Our target is an ABM domain-containing protein from the fungal family Mycosphaerellaceae. The site lies toward its C-terminal end, on a helical stretch and the loop that follows it.

Here is the target's sequence: MGSSEEVTLVAIVKTQPGKGERFVELSTQAYNTFAPKEPGRLQFQIIRQDEDASVDSEQTWAVIERYASKEHLAQHRSTDSYSRLFEQFMAEELLSGNPTMFKGKAVEMAHFDRPFDSRKK

We began with this antibody Fv, a heavy and a light variable domain: VH: QVQLVQSGAEVKKPGASVKLSCKASGYTFTSYGIHWVRQAPGQSLEWLGWIYPGIDFIQYSQKFQDRVTITRDTSARTSYMELSSLRSGDTAVYFCARSNPKKLNGALDYWGKGTLVTVSS VL: DIQMTQSPDSLAVSLGERATINCKSSQSITYEDDGDTGLAWYQQKPGQPPKVLIYWGSKRASGVPDRFSASGSGTDFTLTISSLQAADVAVYYCHQSKNMIYTFGQGTKVEIK

Backbone model:
């Protein structure tokens, strides 16, 4: 894999005041139901923005997704679970705008994973 | 009480563009979808696209995606549809219609009266 | 986009008799997770916009007479008018909304025989 076939998406999502926990709940339910059926879906992570004032205000989230290839991303986007989830977001009026999407490939040389080793100072 | 009031008839030459409006009243504009559907004389219904004004979410028919633009002005409670590169086959009545994502699973419960667009040399 | 094909293109039915209109989708429009069907049926009379009759595959819209019913799942759907009335002369369209992309069938004209 000189150039990774993997595709990474980062979505910035803003939820209506008081709707953030419901957004996480629905997204988690969809993930738990369908991710085992999609082996090309490699990562799903929701990140809450630290600077949000409270759960009763508009909240901002980052959603990180990683797929084995652009073909796997396209397959995911053709599934019932993808469409149904977004329809549910609309039906419950969870979002305060369209998500902002960033799609790309990881830069392999800009990568570092290491567990924290508390024995070293 | 729900009303969709459409702009008046248009006569255009081939190659021009047309921009139609659909003003909504009697309901919360940002909570319902607006669809654009056309019908050429003696022909079937053709769906062009829809907008969910609350978050400016838009989907287009594959057939029309290169020529149609749907927008909204939330303060005017109005959706617009612009069709470019007009040809005689675009002569039709253009309807707007409302969908309710909470109740009707995308069914179009209220329709405007339609706007006749005539494309002739 | 999912293609919707209606049959027949037209039919003539005697007053009080049953009219049956079929609609077939090019792929399933039934949602896997809950079995719901993104199908609606519309009636259109000359010079008027369409009017919704059936949504969610089988539910009658408000004010629609009991003689209208609909059934089906997956790719095959049926609208039935159990006892045709003069007021039912119109063109009928099926319509699918799965995955927020919408398509109509080509229409079926219903006439009195």
């Amino acid at each position: 894999m000189g150039s990774s076939e993997e595709v990474t998406l980062v979505a910035i999502v803003k939820t209506q005041p008081g709707k953030g926990e419901r957004f996480v709940e629905l997204s988690t339910q969809a993930y738990n139901t369908f991710a085992p059926k999609e082996p090309g879906r490699l990562q799903f992570q929701i990140i809450r923005q630290d600077e949000d004032a409270s759960v009763d205000s508009e909240q901002t989230w980052a959603v990180i997704e990683r797929y084995a290839s652009k073909e796997h991303l396209a397959q995911h986007r053709s599934t019932d679970s993808y469409s149904r989830l977004f329809e549910q977001f609309m039906a419950e009026e969870l979002l305060s705008g369209n998500p902002t999407m960033f799609k790309g490939k990881a830069v392999e040389m800009a990568h570092f994973d290491r567990p924290f080793d508390s024995r070293k100072k | 009480q729900v009303q969709l009031v459409q702009s008046g008839a248009e006569v255009k030459k081939p190659g021009a563009s047309v921009k139609l409006s659909c003003k909504a009243s009697g309901y919360t504009f940002t909570s319902y979808g607006i669809h654009w559907v056309r019908q050429a004389p003696g022909q079937s219904l053709e769906w062009l696209g829809w907008i969910y004004p609350g978050i400016d979410f838009i989907q287009y028919s594959q057939k029309f995606q290169d020529r149609v633009t749907i927008t909204r002005d939330t303060s005017a409670r109005t959706s617009y549809m612009e069709l470019s590169s007009l040809r005689s086959g675009d002569t039709a009545v253009y309807f707007c219609a409302r969908s309710n994502p909470k109740k009707l699973n995308g069914a179009l419960d209220y329709w405007g009266k339609g706007t006749l667009v005539t494309v002739s040399s | 986009d999912i293609q919707m094909t209606q049959s027949p293109d037209s039919l003539a039915v005697s007053l009080g008799e049953r009219a049956t209109i079929n609609c077939k989708s090019s792929q399933s429009i039934t949602y896997e997770d809950d079995g719901d069907t993104g199908l609606a049926w519309y009636q259109q009379k000359p010079g008027q916009p369409p009017k919704v009759l059936i949504y969610w595959g089988s539910k009658r819209a408000s004010g629609v007479p009991d003689r209208f019913s609909a059934s089906g799942s997956g790719t095959d759907f049926t609208l039935t008018i159990s006892s045709l009335q003069a007021a039912d002369v119109a063109v009928y369209y099926c319509h699918q909304s799965k995955n927020m992309i919408y398509t109509f069938g080509q229409g079926t004209k219903v006439e009195i025989k």

The structures were generated by a model, and every change in binding was predicted from them rather than measured. I'll call antibody residues heavy or light, numbered sequentially along each chain, and any residue without that label belongs to the target. A script chose the edits, making each variant from the best design so far, which I'll call the reference.

At the start, heavy W50, heavy Y52 and heavy F57 gathered around M90, and heavy K102 paired with E93. The light chain lay along the helix, meeting D80, S83, R84 and E87.

The first variant, heavy S99N + light N99H, had weaker predicted binding. Heavy position 99, in CDR-H3, made no lasting contact with the target before or after. Light N99, in CDR-L3, rested against S83 and hydrogen-bonded to it. Histidine kept those contacts and added a hydrogen bond to the backbone of S78, so the contacts did not explain the loss, and this variant could not separate the two edits.

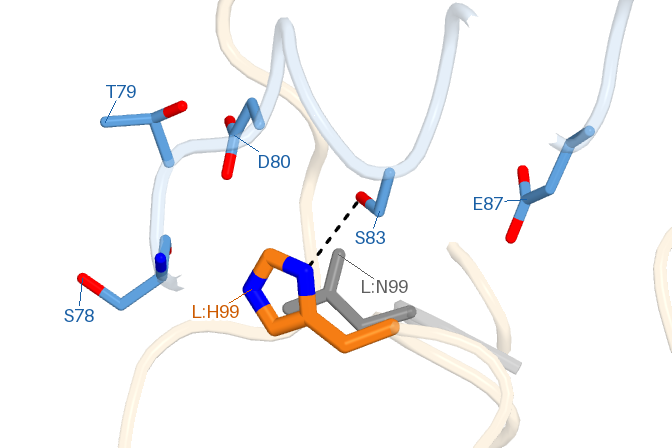
Light N99H is shown near S78, D80 and S83, with the old side chain gray, the new one orange and target residues blue. Dashes in these pictures mark polar contacts in a single prediction; the text counts only contacts that most of the models share.

Heavy L104N left predicted binding about the same. Neither the leucine nor the asparagine at this CDR-H3 position touched the target consistently, which probably explains why trading a hydrophobic side chain for a polar one mattered so little. The starting design remained the reference.

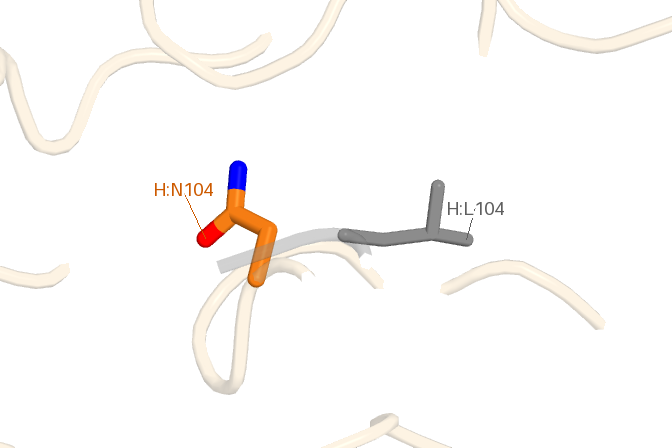
Heavy L104N is shown with no target residue close enough to be drawn.

With light N99T, predicted binding was far weaker. The asparagine had hydrogen-bonded to S83, whereas the threonine variant could not be placed reliably on the target. Threonine is also polar, but it is shorter and branches near the backbone, so it may have been unable to reproduce the amide's geometry.

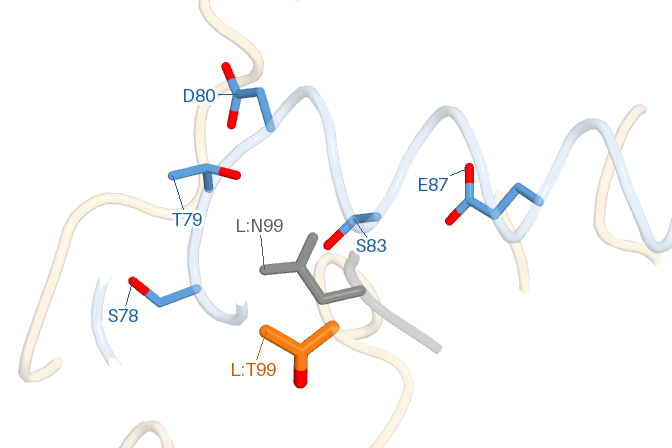
Light N99T is shown beside S78, D80, S83 and E87.

Heavy K102I + light D34E was expected to be a far weaker binder. Heavy K102, in CDR-H3, had lain against A91 and formed a salt bridge with E93, while light D34, in CDR-L1, had formed one with R84. Isoleucine removed a charge, and glutamate moved one farther from the backbone. Either could have spoiled a charge pair, but there was no dependable structure of the complex to examine.

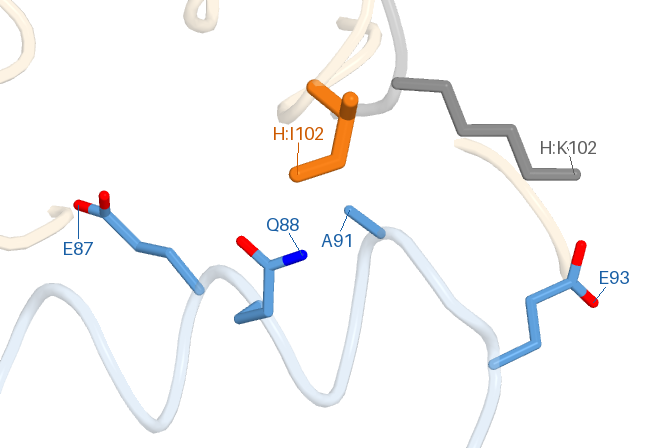
Heavy K102I is shown near A91 and E93, with the variant laid onto the earlier design's pose.

Heavy W50M + light E32N also had far weaker predicted binding. Heavy W50, in CDR-H2, had offered its broad ring to M90. Light E32 had hydrogen-bonded through its backbone to D80, with the two negative charges close together. You might expect a neutral amide to ease that repulsion, yet the variant found no convincing position on the target. Losing the ring was a plausible cause, though neither edit was tested alone.

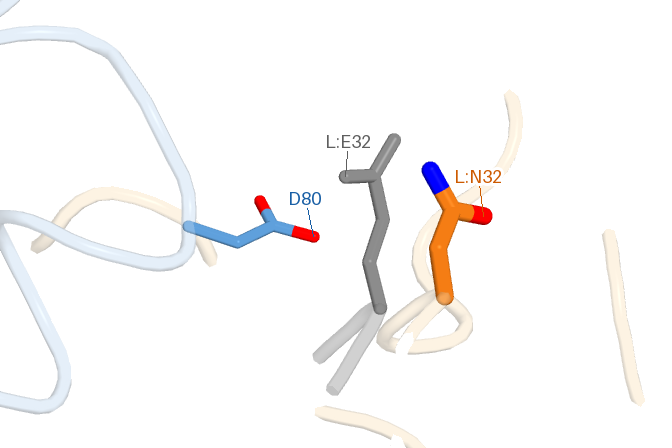
Light E32N is shown next to D80.

Light D33S gave stronger predicted binding. Serine at this CDR-L1 position kept the aspartate's contact with F34 and added a hydrogen bond from its own backbone to D80. Elsewhere, heavy L104 took over from heavy K102 against A91, and light M100 reached S83. Removing a charge from this very acidic loop may have helped it settle beside D80 in this pose. The variant became the reference.

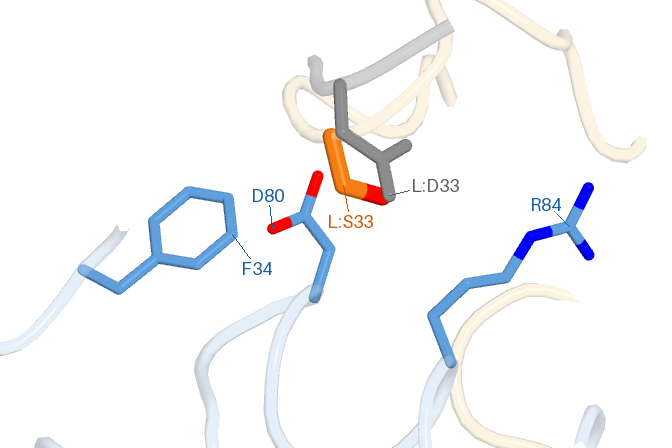
Light D33S is shown with F34, D80 and R84.

On that background, light N99H alone made predicted binding far weaker. The asparagine had again been bonded to S83, and with histidine the placement of the antibody became uncertain. This time the loss belonged to the histidine itself, suggesting that a bulky ring was a poor substitute for the compact amide.

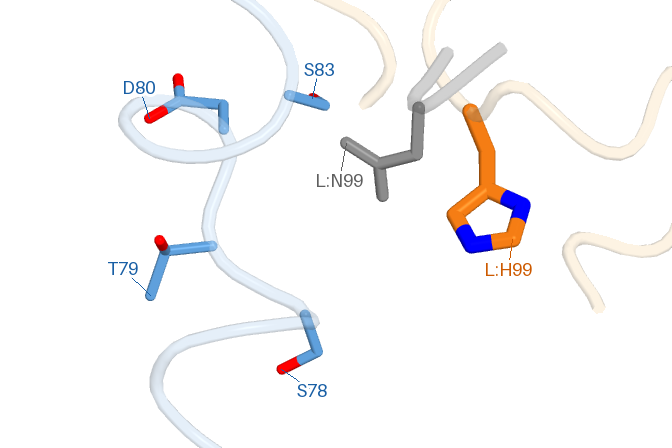
Light N99H is shown near S78, D80 and S83, with the variant overlaid on the earlier design's pose.

Heavy L104N + light S33D + light M100Y was expected to be a stronger binder, and the pose shifted. Heavy L104 had been lying against R84, E87 and A91. The asparagine stayed against E87, hydrogen-bonded to it through its own backbone, and also bonded to the backbone of S83. Light position 33, an aspartate once more, exchanged F34 and D80 for a salt bridge with R84. Light M100, in CDR-L3, had covered S83, F86 and E87, while the tyrosine covered F86, E87 and M90, a partly hydrophobic surface that should suit a ring.

Farther away, heavy Y52 replaced heavy S31 as a hydrogen-bond partner of E93, heavy I55 left F86 and met Q16, and heavy W50 lost contact with M90. Notice that one edit had been neutral by itself and another reversed an edit that had helped. That makes it tempting to credit the tyrosine, but no variant isolated it. All three were carried into the new reference.

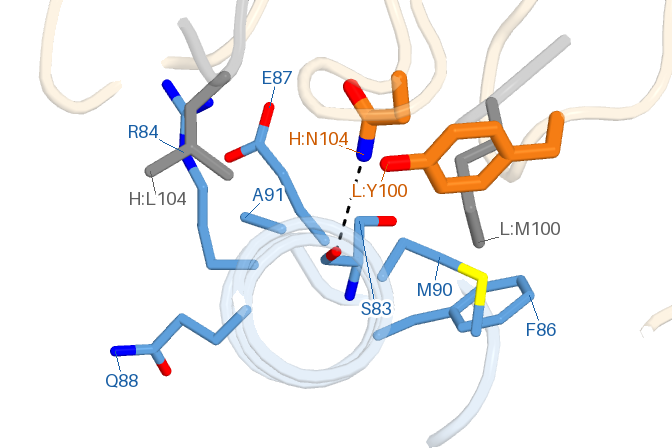
Light M100Y and heavy L104N are shown with S83, F86, E87 and M90.

For heavy I55Y + heavy N104V, predicted binding was far weaker. Heavy I55, in CDR-H2, had nestled among Q16, M90 and E93, its backbone bonded to that of G97. Heavy N104 had bonded to S83 and E87. No trustworthy pose emerged, so I can only infer that tyrosine was too large for its niche, that valine lacked a polar group useful in this pose, or both.

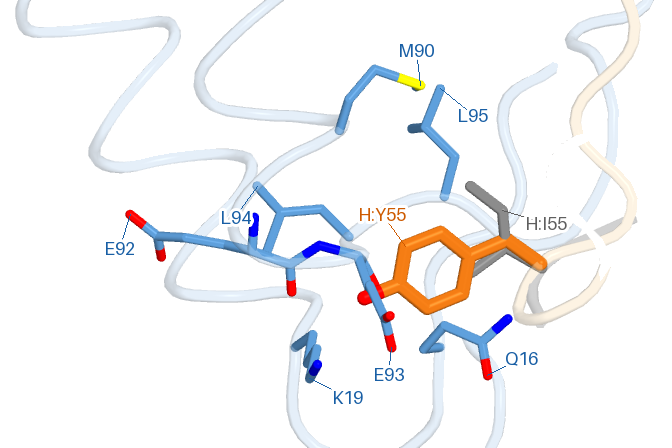
Heavy I55Y is shown among Q16, M90, E93 and L95, with the variant laid onto the earlier design's pose.

Heavy T30L + heavy D56S + heavy K103R made essentially no difference to predicted binding. Heavy T30 had only grazed E93, and heavy K103 had only grazed E87, and their replacements held no regular contact. Heavy position 56 stayed at the fringe of G97 and N98. Among other small changes, E87 gained a hydrogen bond with light Y31 and lost one with the backbone of heavy N104. These peripheral positions seemed tolerant, and the edits were not kept.

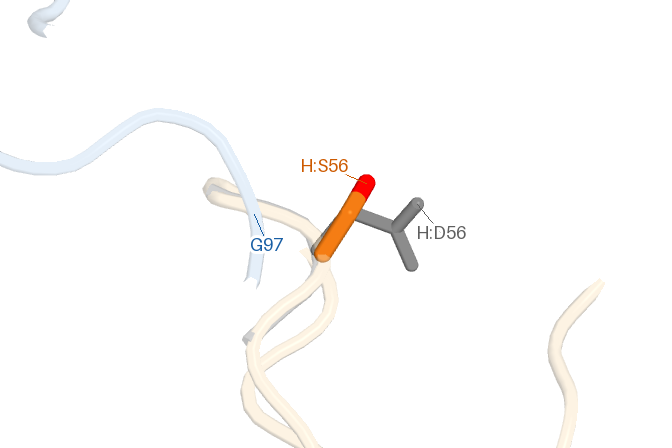
Heavy D56S is shown beside G97.

With heavy D56N + light G38L, predicted binding was stronger. Heavy N56 brushed G97 and N98 just as the aspartate had. Light position 38, in CDR-L1, went from no stable contact to a faint one with E87. The clearer changes were indirect: light Y31 now leaned on E87 and hydrogen-bonded to it, and heavy N104 bonded to E87 through its side chain instead of its backbone. The leucine may have steadied those neighbours, but its effect could not be separated from that of heavy N56. Both edits went forward into the reference.

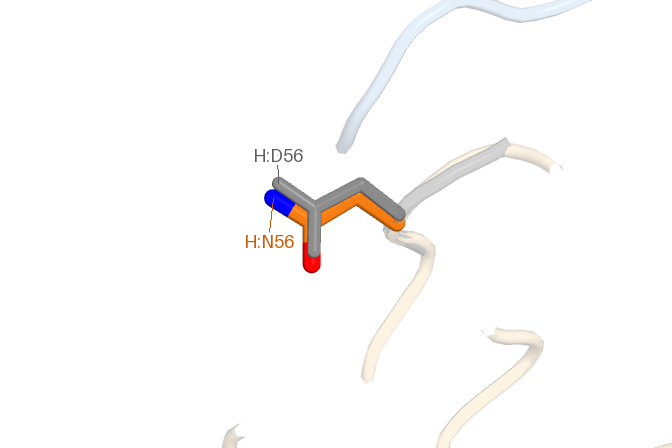
Heavy D56N is shown without target residues, none being near enough to draw.

Heavy W50F + heavy F57L + heavy I58F, all in CDR-H2, produced far weaker predicted binding. Heavy F50 still touched M90, and heavy F58 kept the backbone hydrogen bond to N98 while adding some packing there. But heavy L57 reached only M90 and L95, where the phenylalanine had also spanned F86 and N98. Heavy Y52 lost its bond to the M90 backbone, heavy I55 came away from M90, and light N99 from F86. Smaller side chains at heavy positions 50 and 57 probably left this hydrophobic patch less well covered, although the three edits were not separated.

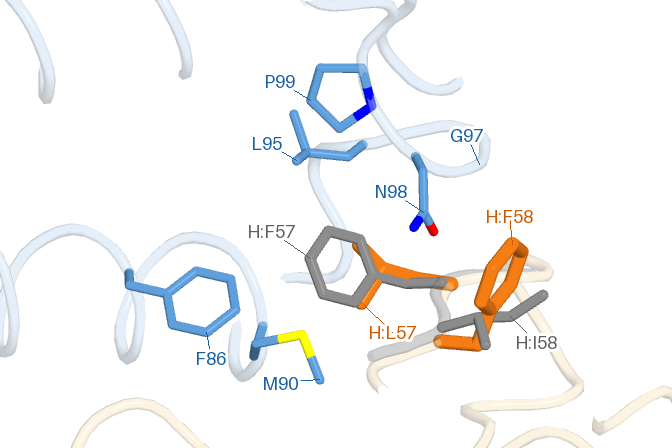
Heavy F57L and heavy I58F are shown with F86, M90, L95 and N98.

Light D33Y was expected to be a far weaker binder. The aspartate's salt bridge with R84 gave way to a tyrosine that lay against F34, S81 and R84 and hydrogen-bonded to Q88. The pose shifted too: heavy Y52 surrendered E93 to heavy S31, and heavy I55 moved from Q16 to F86 and L95. Since serine had once helped at this position, a missing charge may not be the whole story. More likely, the salt bridge mattered in the newer pose, and accommodating the large ring displaced the antibody.

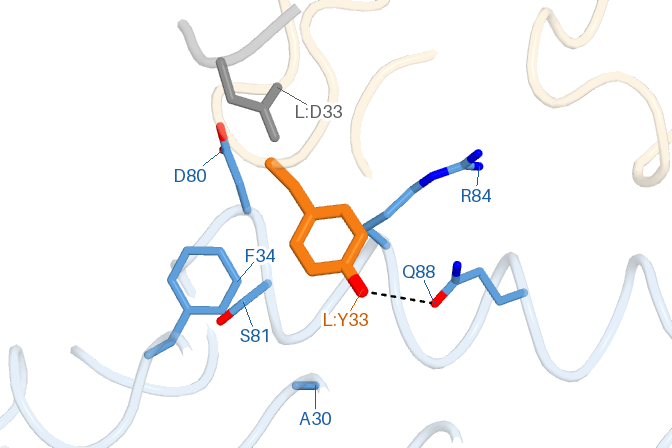
Light D33Y is shown near F34, S81, R84 and Q88, with the old binder laid onto the new pose.

Heavy I55W + heavy F57Y + light Y31H had far weaker predicted binding. Heavy I55 had sat among Q16, M90 and E93, heavy F57 had spanned F86, M90, L95 and N98, and light Y31, in CDR-L1, had lain along the helix with a hydrogen bond to E87. The variant had no reliable pose, so any explanation is an inference. Tryptophan may have crowded the niche, as tyrosine may have done earlier, the added hydroxyl may have been unwelcome on a hydrophobic patch, or histidine may have fallen short of E87.

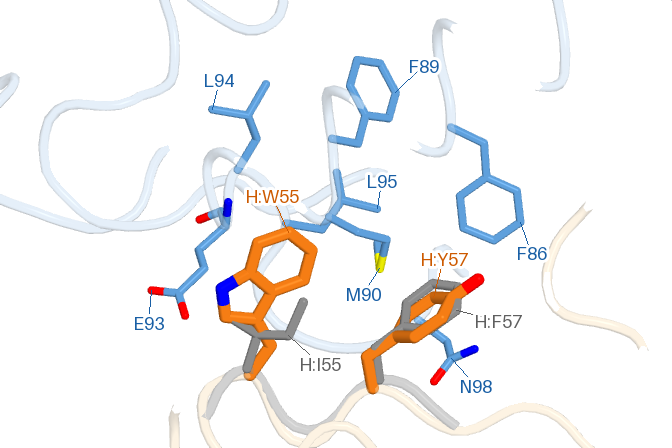
Heavy I55W and heavy F57Y are shown near F86, M90, E93, L95 and N98, with the variant laid onto the earlier design's pose.

For heavy Q59E + light N99Q + light Y100M, predicted binding came out far weaker. Heavy Q59, in CDR-H2, had rested on F86, and the charged glutamate did not hold that contact. Light N99 had bonded to S83 and the backbone of R77 while touching Y82 and F86. The longer glutamine merely touched S83 and bonded to the backbone of S78, which light K98 let go. Light M100 met the same residues as the tyrosine. Any of these edits could have contributed, but the result fitted the other replacements of light N99.

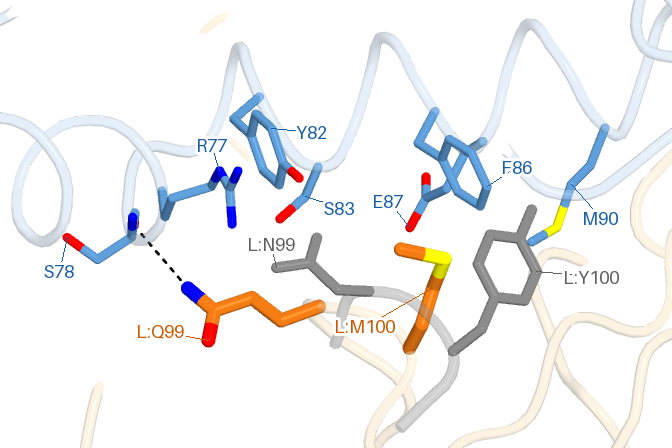
Light N99Q and light Y100M are shown with R77, S78, S83, F86, E87 and M90.

The best design overall was therefore the one carrying heavy D56N + heavy L104N + light G38L + light M100Y. It was expected to be a far stronger binder than the starting antibody, and its interface was predicted with confidence.

Here is its sequence: VH: QVQLVQSGAEVKKPGASVKLSCKASGYTFTSYGIHWVRQAPGQSLEWLGWIYPGINFIQYSQKFQDRVTITRDTSARTSYMELSSLRSGDTAVYFCARSNPKKNNGALDYWGKGTLVTVSS VL: DIQMTQSPDSLAVSLGERATINCKSSQSITYEDDGDTLLAWYQQKPGQPPKVLIYWGSKRASGVPDRFSASGSGTDFTLTISSLQAADVAVYYCHQSKNYIYTFGQGTKVEIK

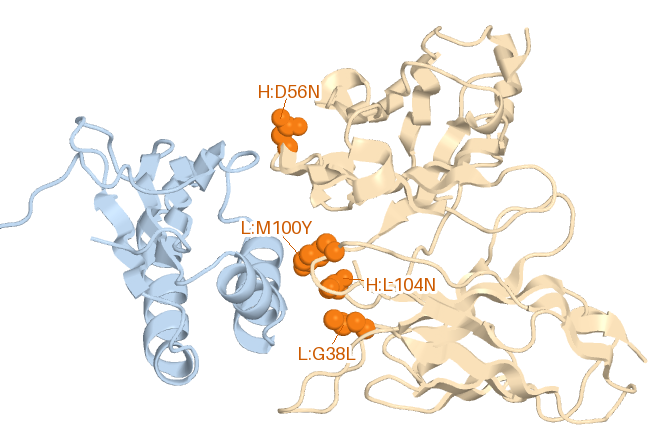
The whole final complex is shown with the target pale blue, the antibody pale orange and the side chains that differ from the start as orange spheres.

So what does this target want from a binder? The predictions favored broad hydrophobic cover over F86 and M90, supplied by the rings of heavy W50, heavy Y52, heavy F57 and light Y100, with the smaller heavy I55 alongside. Around that patch they favored complementary charges: light D33, light D34 and light D36 facing R84, and heavy K102 facing E93. Along the helix they favored well-placed hydrogen bonds, from the short amide of light N99 to S83 and the R77 backbone, and from light Y31 and heavy N104 to E87. Heavy N56 and light L38 helped as a pair, despite making little direct contact.

The clearest things to avoid, because single edits showed them, were threonine or histidine at light position 99 and tyrosine at light position 33. With less certainty, since the edits came in groups, the predictions also argued against large rings at heavy position 55, smaller side chains at heavy positions 50 and 57, and disturbing the charge pairs with R84 and E93.